Engineer: How does a small helical protein grip a surface where oily side chains lie among both acids and bases? That is the problem posed by this bacterial TRASH domain-containing protein and a 90-residue minibinder.

Target: MLKLIFLVGILYAFFKVWKFMKQIGGSVNRGLSEMENRQVDDIMIQDPVCKIYFPRREGFHLNDNGNNLYFCSKECRSRYLMDKNNV

Starting binder: SPRELMRAFLEPIMEIMREMVRRSGSERAERFVRMVRRIGERGMETGDYEGAARRIQNTYLWNRDSEVIRRMLPYLAFLIGAARFIAEQN

Predicted complex (target, then binder):
Amino acid sequence: MLKLIFLVGILYAFFKVWKFMKQIGGSVNRGLSEMENRQVDDIMIQDPVCKIYFPRREGFHLNDNGNNLYFCSKECRSRYLMDKNNV
Amino acid sequence: SPRELMRAFLEPIMEIMREMVRRSGSERAERFVRMVRRIGERGMETGDYEGAARRIQNTYLWNRDSEVIRRMLPYLAFLIGAARFIAEQN
Repeated sequence: MLKLIFLVGILYAFFKVWKFMKQIGGSVNRGLSEMENRQVDDIMIQDPVCKIYFPRREGFHLNDNGNNLYFCSKECRSRYLMDKNNV
Repeated sequence: SPRELMRAFLEPIMEIMREMVRRSGSERAERFVRMVRRIGERGMETGDYEGAARRIQNTYLWNRDSEVIRRMLPYLAFLIGAARFIAEQN
């Protein structure tokens, strides 16, 4: 009886993980095709200051002498500008 | 409403993760949490809760090399699930 309840709990957790993995797996197959036709704003990019990865669509843009940089926040962009100008 | 429901899930999760950041002192974890909030708020503004869930999930996956961020997984999973639940209702 108690082992059955425990087994049901494990199956529920497995089902949630499987559903999550199926969503990722299905998204990967369709995502590979969609990435060829997708908007560029779903690309992951790295903040040059704080080093986190984030979706480019959420980023704050800076054109640095023809180089397009993206920052996770206005604070990181400001720090980049201060560091660049404060030699 | 979907926006109010999403905010009701987002705010408690943000508070928990901000406390985890405060205890760790990690700037990277702080920026991650702020990005998750930004993605969630953008989702509420646009009504694209599935997109918000996907972006939060991807942001975690690309930053999970940080132990502090990995410890946030249960809270992120709840938030992602909540966002997708709201998306399915609309």

Analyst: It has to cover the nonpolar patches while accommodating the charges around them. All structures and binding effects here are computed, not measured. Each round alters the binder and is compared with the best design so far; its swaps are dropped unless I say they stay.

Engineer: Take W62I with R84M. Trp62, on helix 3, lies against target Met44 and Tyr53; Arg84, on helix 4, has no stable partner.

Analyst: The pair is predicted to diminish binding sharply. Ile62 reaches the same residues and Met84 remains free. A small branched chain may cover that patch less well than a broad ring, though the swaps aren't separated.

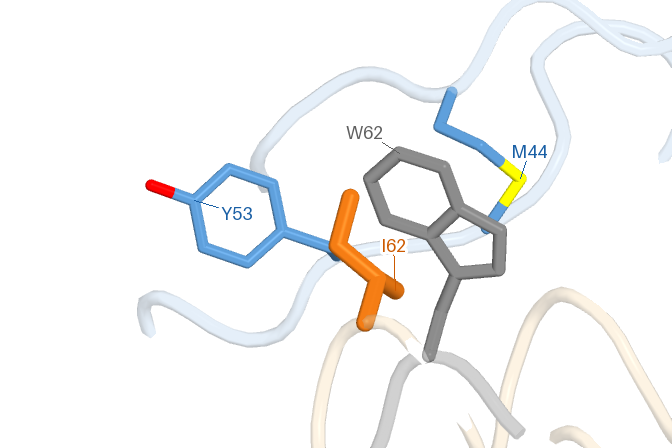
W62I beside target Met44 and Tyr53, with the old side chain gray, the new one orange and target residues blue. In every panel, a dashed line is a polar contact in that particular model; some don't hold up in repeat predictions, and the text doesn't count them.

Engineer: What about R28W and M35Y, on helix 2? Arg28 touches target Ile52, while Met35 sits among target Phe54, Glu58 and Cys72.

Analyst: They are predicted to diminish binding greatly. No reliable bound arrangement emerges, so crowding by the rings is only a guess.

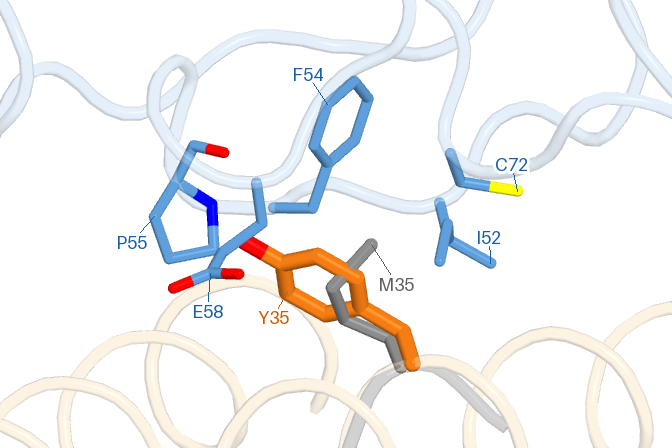
M35Y with target Ile52, Phe54, Pro55, Glu58 and Cys72.

Engineer: Next are E27L, R38P and R55E. Glu27 forms a salt bridge with target Arg79, Arg38 with target Glu58, and Arg55 with target Asp42.

Analyst: Predicted binding diminishes steeply. The binder moves, Leu27 meets target Cys50, and Pro38 and Glu55 lose touch. The lost bridges could explain it, as could proline disrupting helix 2.

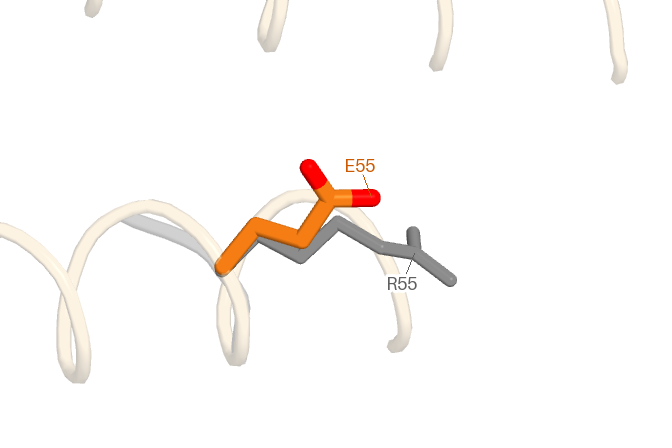
R55E, with no target residue close enough to draw.

Engineer: And E27S with N63D? Glu27 has that bridge; Asn63 touches target Ile52 and Tyr53, hydrogen-bonding to the latter's backbone.

Analyst: Binding is predicted to stay about level. In a shifted pose, Asp63 keeps those contacts and Ser27 has none, suggesting the bridge is dispensable.

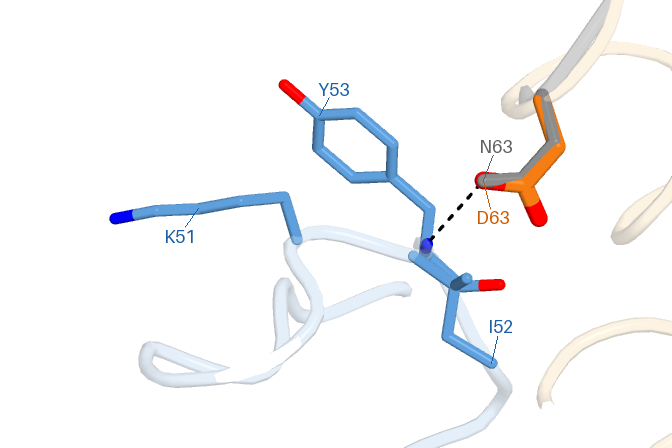
N63D beside target Lys51, Ile52 and Tyr53.

Engineer: Consider R28S, R31K and F32L. Arg28 touches target Ile52 and Phe32 grazes it. Arg31 lies across target Cys50, Ile52, Cys72 and Cys76, bonding to Ser73 near Arg79.

Analyst: The prediction is essentially unchanged. The binder repositions, and Lys31 covers the same patch while pairing with target Glu75. Ser28 and Leu32 only brush the surface, so small gains and losses may cancel.

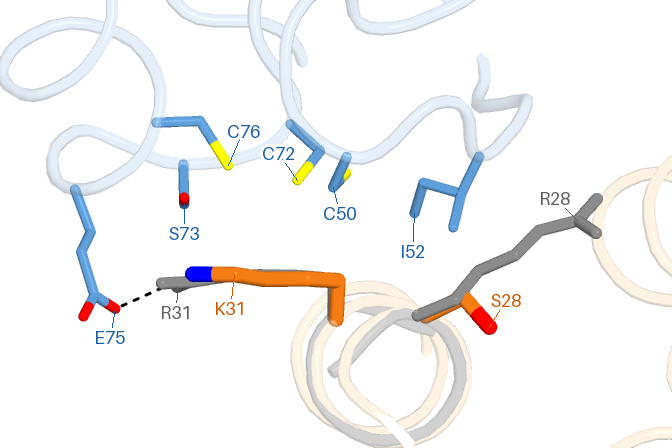
R31K and R28S with target Cys50, Ile52, Cys72, Ser73, Glu75 and Cys76.

Engineer: Suppose R31K comes with F85R. Arg31 lies on that cysteine patch, and Phe85, on helix 4, has no lasting contact.

Analyst: This is predicted to boost binding, and both swaps stay. The pose adjusts; Lys31 keeps the patch but lacks the bond to target Ser73, and Arg85 stays free. The contacts don't explain the gain, and R31K brought none with its earlier companions.

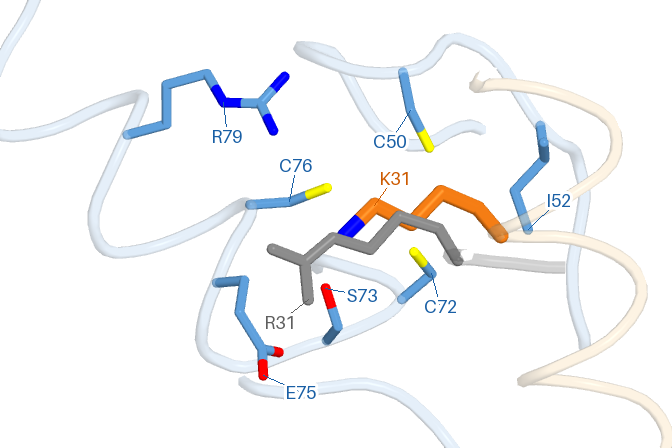
R31K amid target Cys50, Ile52, Cys72, Cys76 and Arg79.

Engineer: How do E27I and N63R fare? Glu27 pairs with target Arg79, and Asn63 bonds to target Tyr53's backbone.

Analyst: They are predicted to diminish binding heavily, with no trustworthy pose. Since serine at 27 and aspartate at 63 were tolerated, perhaps long arginine fits poorly against the target's strand, but Ile27 could also be responsible.

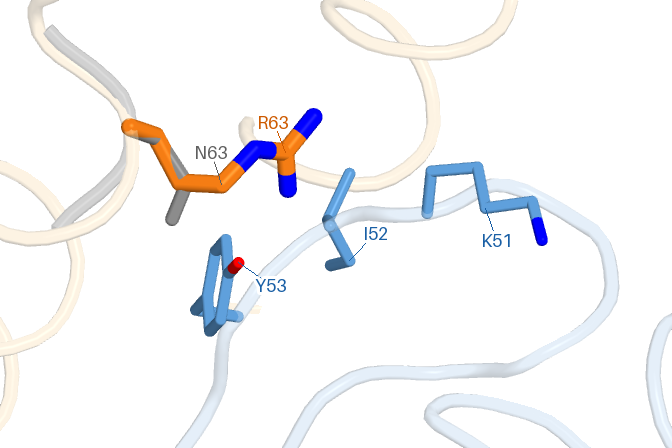
N63R near target Lys51, Ile52 and Tyr53.

Engineer: Now R28V and I39R. Arg28 meets target Ile52; Ile39, on helix 2, rests against target Pro55 and Glu58.

Analyst: Expect binding to diminish greatly. Val28 retains its contact and Arg39 bridges to target Glu58, but the binder shifts and its Met35 leaves target Glu58 and Cys72. The new bridge may come at the expense of packing.

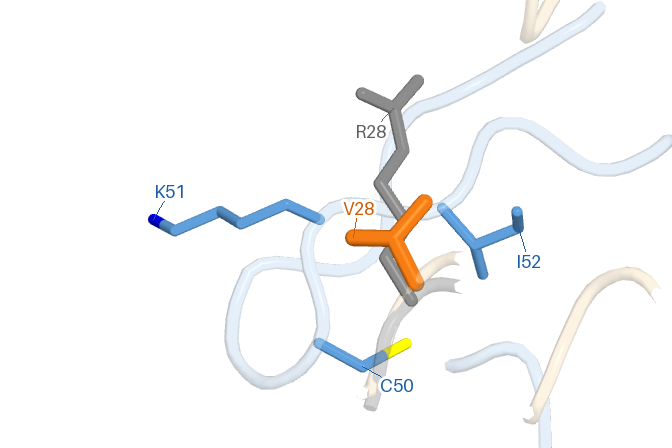
R28V beside target Cys50, Lys51 and Ile52.

Engineer: What of R54K and A77R? Arg54, on helix 3, pairs with target Asp42; Ala77, on helix 4, has no regular partner.

Analyst: Little changes in predicted binding. Lys54 loses the bridge and Arg77 skims target Ile24. Binder Phe78 picks up target Met21, which may compensate.

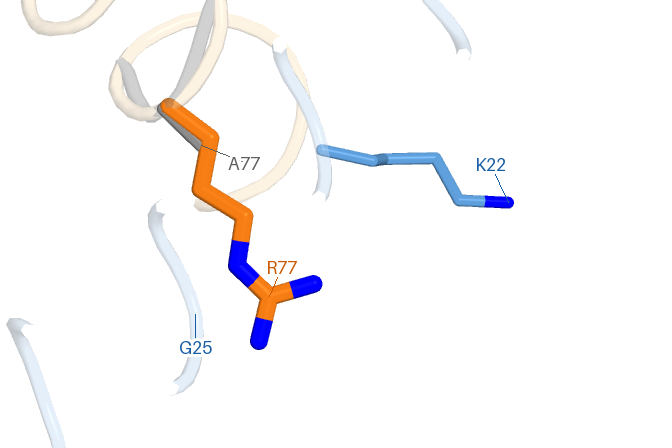
A77R near target Lys22 and Gly25.

Engineer: Try R28V with I39L. Again, Arg28 touches target Ile52, and Ile39 touches target Pro55 and Glu58.

Analyst: Predicted binding holds roughly steady. Val28 keeps its contact and Leu39 keeps target Glu58. Only position 39 differs from the other R28V round, which pins that loss on arginine. This spot probably prefers a compact nonpolar chain.

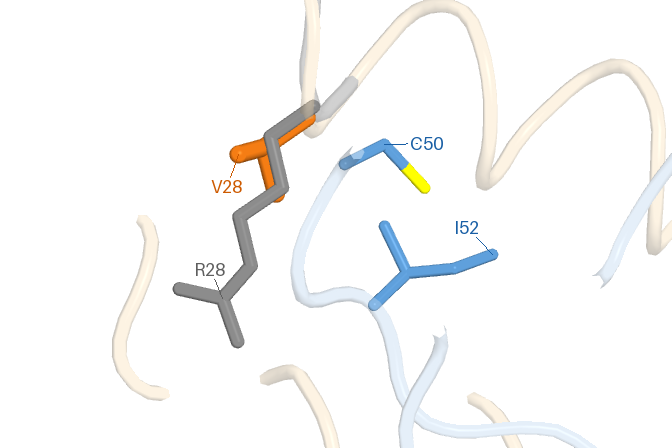
R28V next to target Cys50 and Ile52.

Engineer: Then K31E, I39M and A77E? Lys31 covers the cysteine patch, Ile39 meets target Pro55 and Glu58, and Ala77 is free.

Analyst: Together they are predicted to diminish binding severely. With the binder displaced, Met39 keeps its contacts and Glu77 meets target Ile24. Glu31 holds the patch and bonds to target Ser73, but approaches target Glu75, so repulsion may contribute.

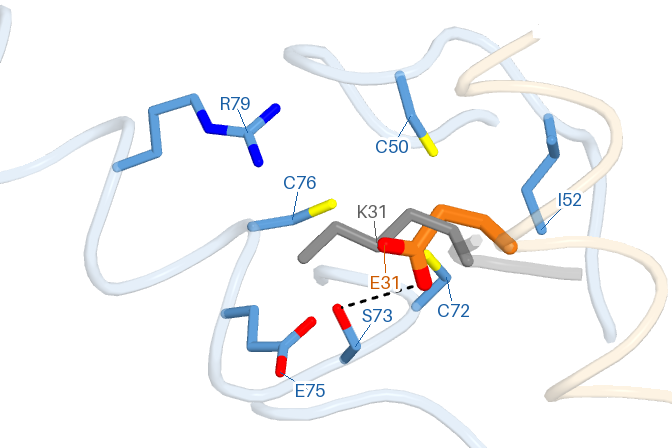
K31E with target Cys50, Ile52, Cys72, Ser73, Glu75 and Cys76.

Engineer: Take K31L, N58Q and A77V. Lys31 spans the patch, Asn58 on helix 3 grazes target Met44, and Ala77 has no partner.

Analyst: Binding is predicted to diminish by a wide margin. The pose changes: Leu31 keeps the patch, Gln58 reaches target Val40, Asp42 and Met44, and Val77 meets target Gly31. The added contacts leave the loss unexplained.

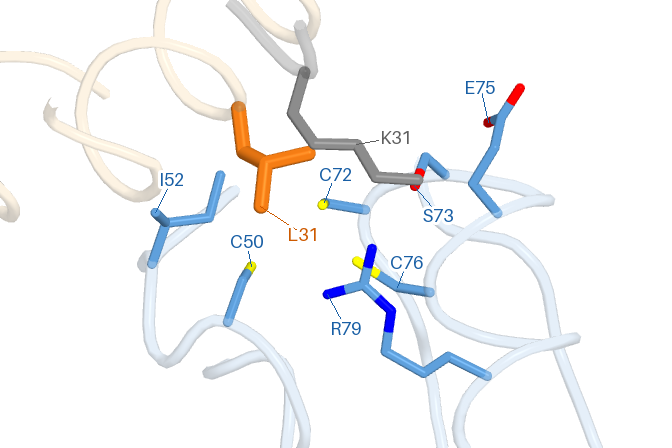
K31L among target Cys50, Ile52, Cys72 and Cys76.

Engineer: What about K31R, R55L and W62Y? Lys31 lies on the patch, Arg55 pairs with target Asp42, and Trp62 covers target Met44 and Tyr53.

Analyst: These are predicted to diminish binding. Arg31 adds a bridge to target Glu75 and Tyr62 keeps its neighbors, but Leu55 can only lean on target Asp42, Pro55 and Arg57. The missing charge, smaller ring or restored arginine could each matter.

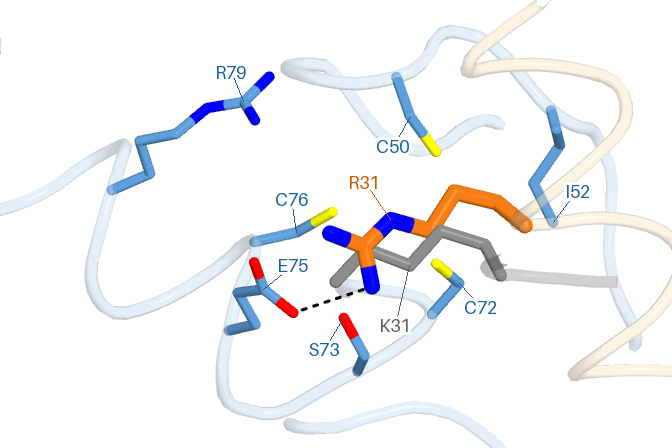
K31R beside target Cys50, Ile52, Cys72, Glu75, Cys76 and Arg79.

Engineer: Consider R28Y, A77G and E88Q. Arg28 touches target Ile52; Ala77 and Glu88, on helix 4, make no persistent contact.

Analyst: The set is predicted to boost binding, so it joins the best design so far. Tyr28 covers target Lys51 and Ile52, Gly77 skims target Ser27, Val28, Gly31 and Leu32, and Gln88 hydrogen-bonds to target Arg30. Binder Arg54 and Arg55 gain bridges to target Asp41 and Glu58, respectively. Glycine may let the helices approach, while tyrosine removes a positive charge beside a lysine, but no swap is isolated.

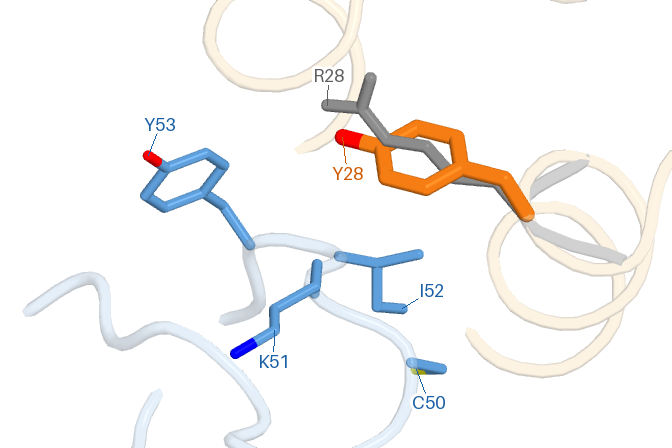
R28Y with target Cys50, Lys51, Ile52 and Tyr53.

Engineer: And K31E with I39V? Lys31 spans the patch near target Arg79; Ile39 touches target Pro55 and Glu58.

Analyst: Predicted binding diminishes. As the binder shifts, Glu31 loses target Cys76, Val39 loses target Pro55, and the newly gained bridges disappear. Shorter chains may hold helix 2 less securely.

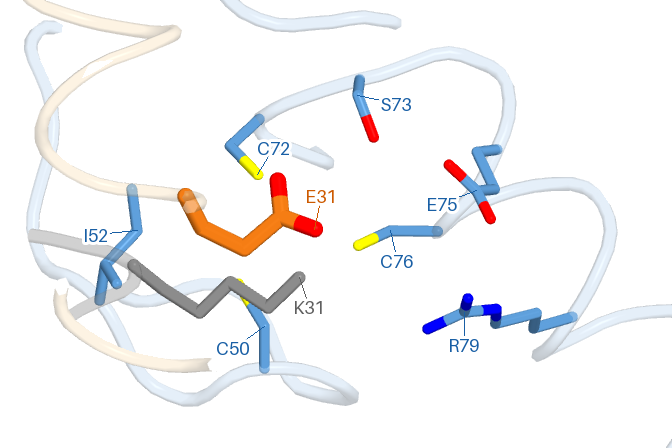
K31E near target Cys50, Ile52, Cys72, Cys76 and Arg79.

Engineer: Now F78M and R84M. Phe78 rests on target Ile24 and Val28, and Arg84 by this point pairs with target Glu34.

Analyst: No real change in binding is predicted. The pose moves, Met78 finds target Phe14, and Met84 disengages. Helix 4 seems adaptable here. This also hints that W62I drove the earlier loss with R84M, although the background differs.

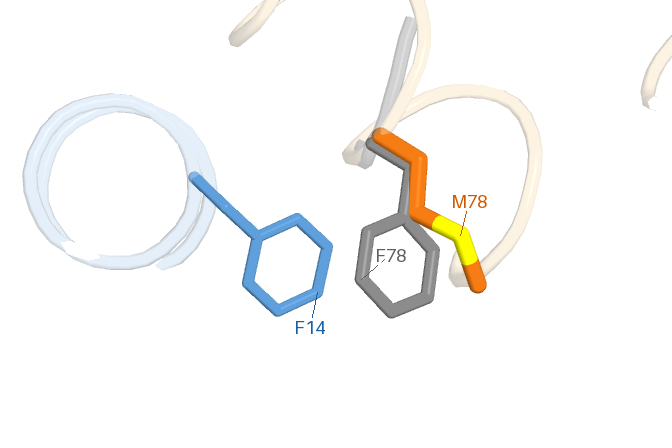
F78M beside target Phe14.

Engineer: How about Y28R, M35F and W62F? Tyr28 covers target Lys51 and Ile52; Met35 meets target Phe54, Glu58 and Cys72; Trp62 lies on target Met44 and Tyr53.

Analyst: They are predicted to diminish binding markedly. Arg28 loses target Lys51, Phe62 adds target Val40, and Phe35 adds target Pro55, while binder Ile39 loses its contacts. A rigid ring at 35 may crowd its neighbor out, which would also fit the M35Y round.

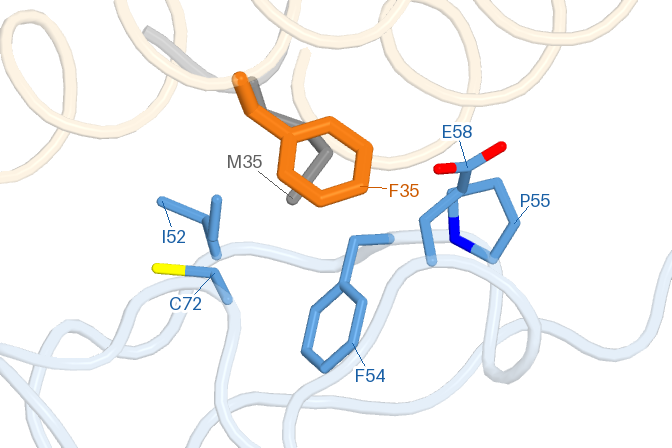
M35F among target Ile52, Phe54, Pro55, Glu58 and Cys72.

Engineer: Take K31I and F78Y. Lys31 lies across the patch, and Phe78 against target Ile24 and Val28.

Analyst: The pair is predicted to diminish binding greatly. In an altered pose, Ile31 loses target Cys72 and Cys76, and Tyr78 detaches. Isoleucine may lack the reach, and a hydroxyl may suit that oily surface poorly.

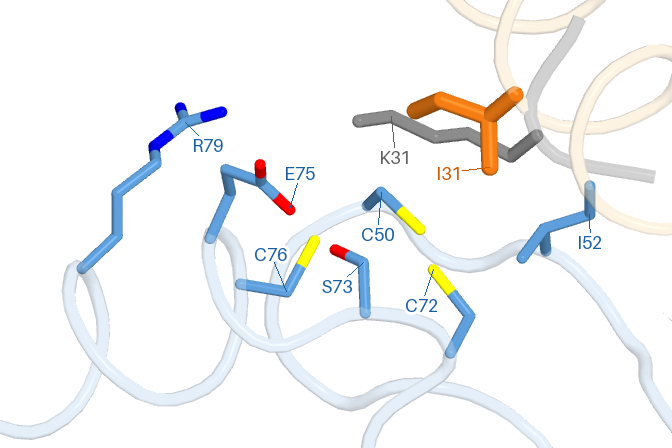
K31I with target Cys50, Ile52, Cys72 and Cys76.

Engineer: Which design comes out best overall?

Analyst: The one carrying R28Y, R31K, A77G, F85R and E88Q. It is predicted to boost binding greatly over the start, with a confidently modelled interface.

Final binder: SPRELMRAFLEPIMEIMREMVRRSGSEYAEKFVRMVRRIGERGMETGDYEGAARRIQNTYLWNRDSEVIRRMLPYLGFLIGAARRIAQQN

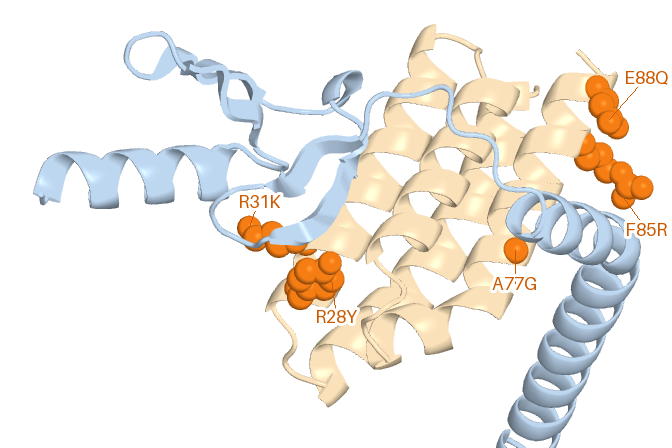
The final complex, with the target pale blue, the binder pale orange and the changed side chains as orange spheres.

Engineer: So what does this target want from a binder?

Analyst: The predictions favor nonpolar coverage edged with matched charges, though most evidence comes from combined swaps. On binder helix 2, they favor long, flexible Lys31 across the target's cysteines, pliable Met35 against target Phe54, isoleucine or leucine at 39, and Tyr28 over target Lys51 and Ile52. On helix 3, they favor broad Trp62 over target Met44 and Tyr53, and asparagine or aspartate at 63 for the backbone bond.

Binder arginines 38, 42, 54 and 55 complement the target's acidic Asp41, Asp42 and Glu58. On helix 4, the favored design has tiny Gly77, nonpolar Phe78 and polar Gln88. The predictions argue most directly against arginine at 39, and more tentatively against rings at 35, acidic or branched chains at 31, smaller residues at 62, proline at 38 and removing the positive charge at 55.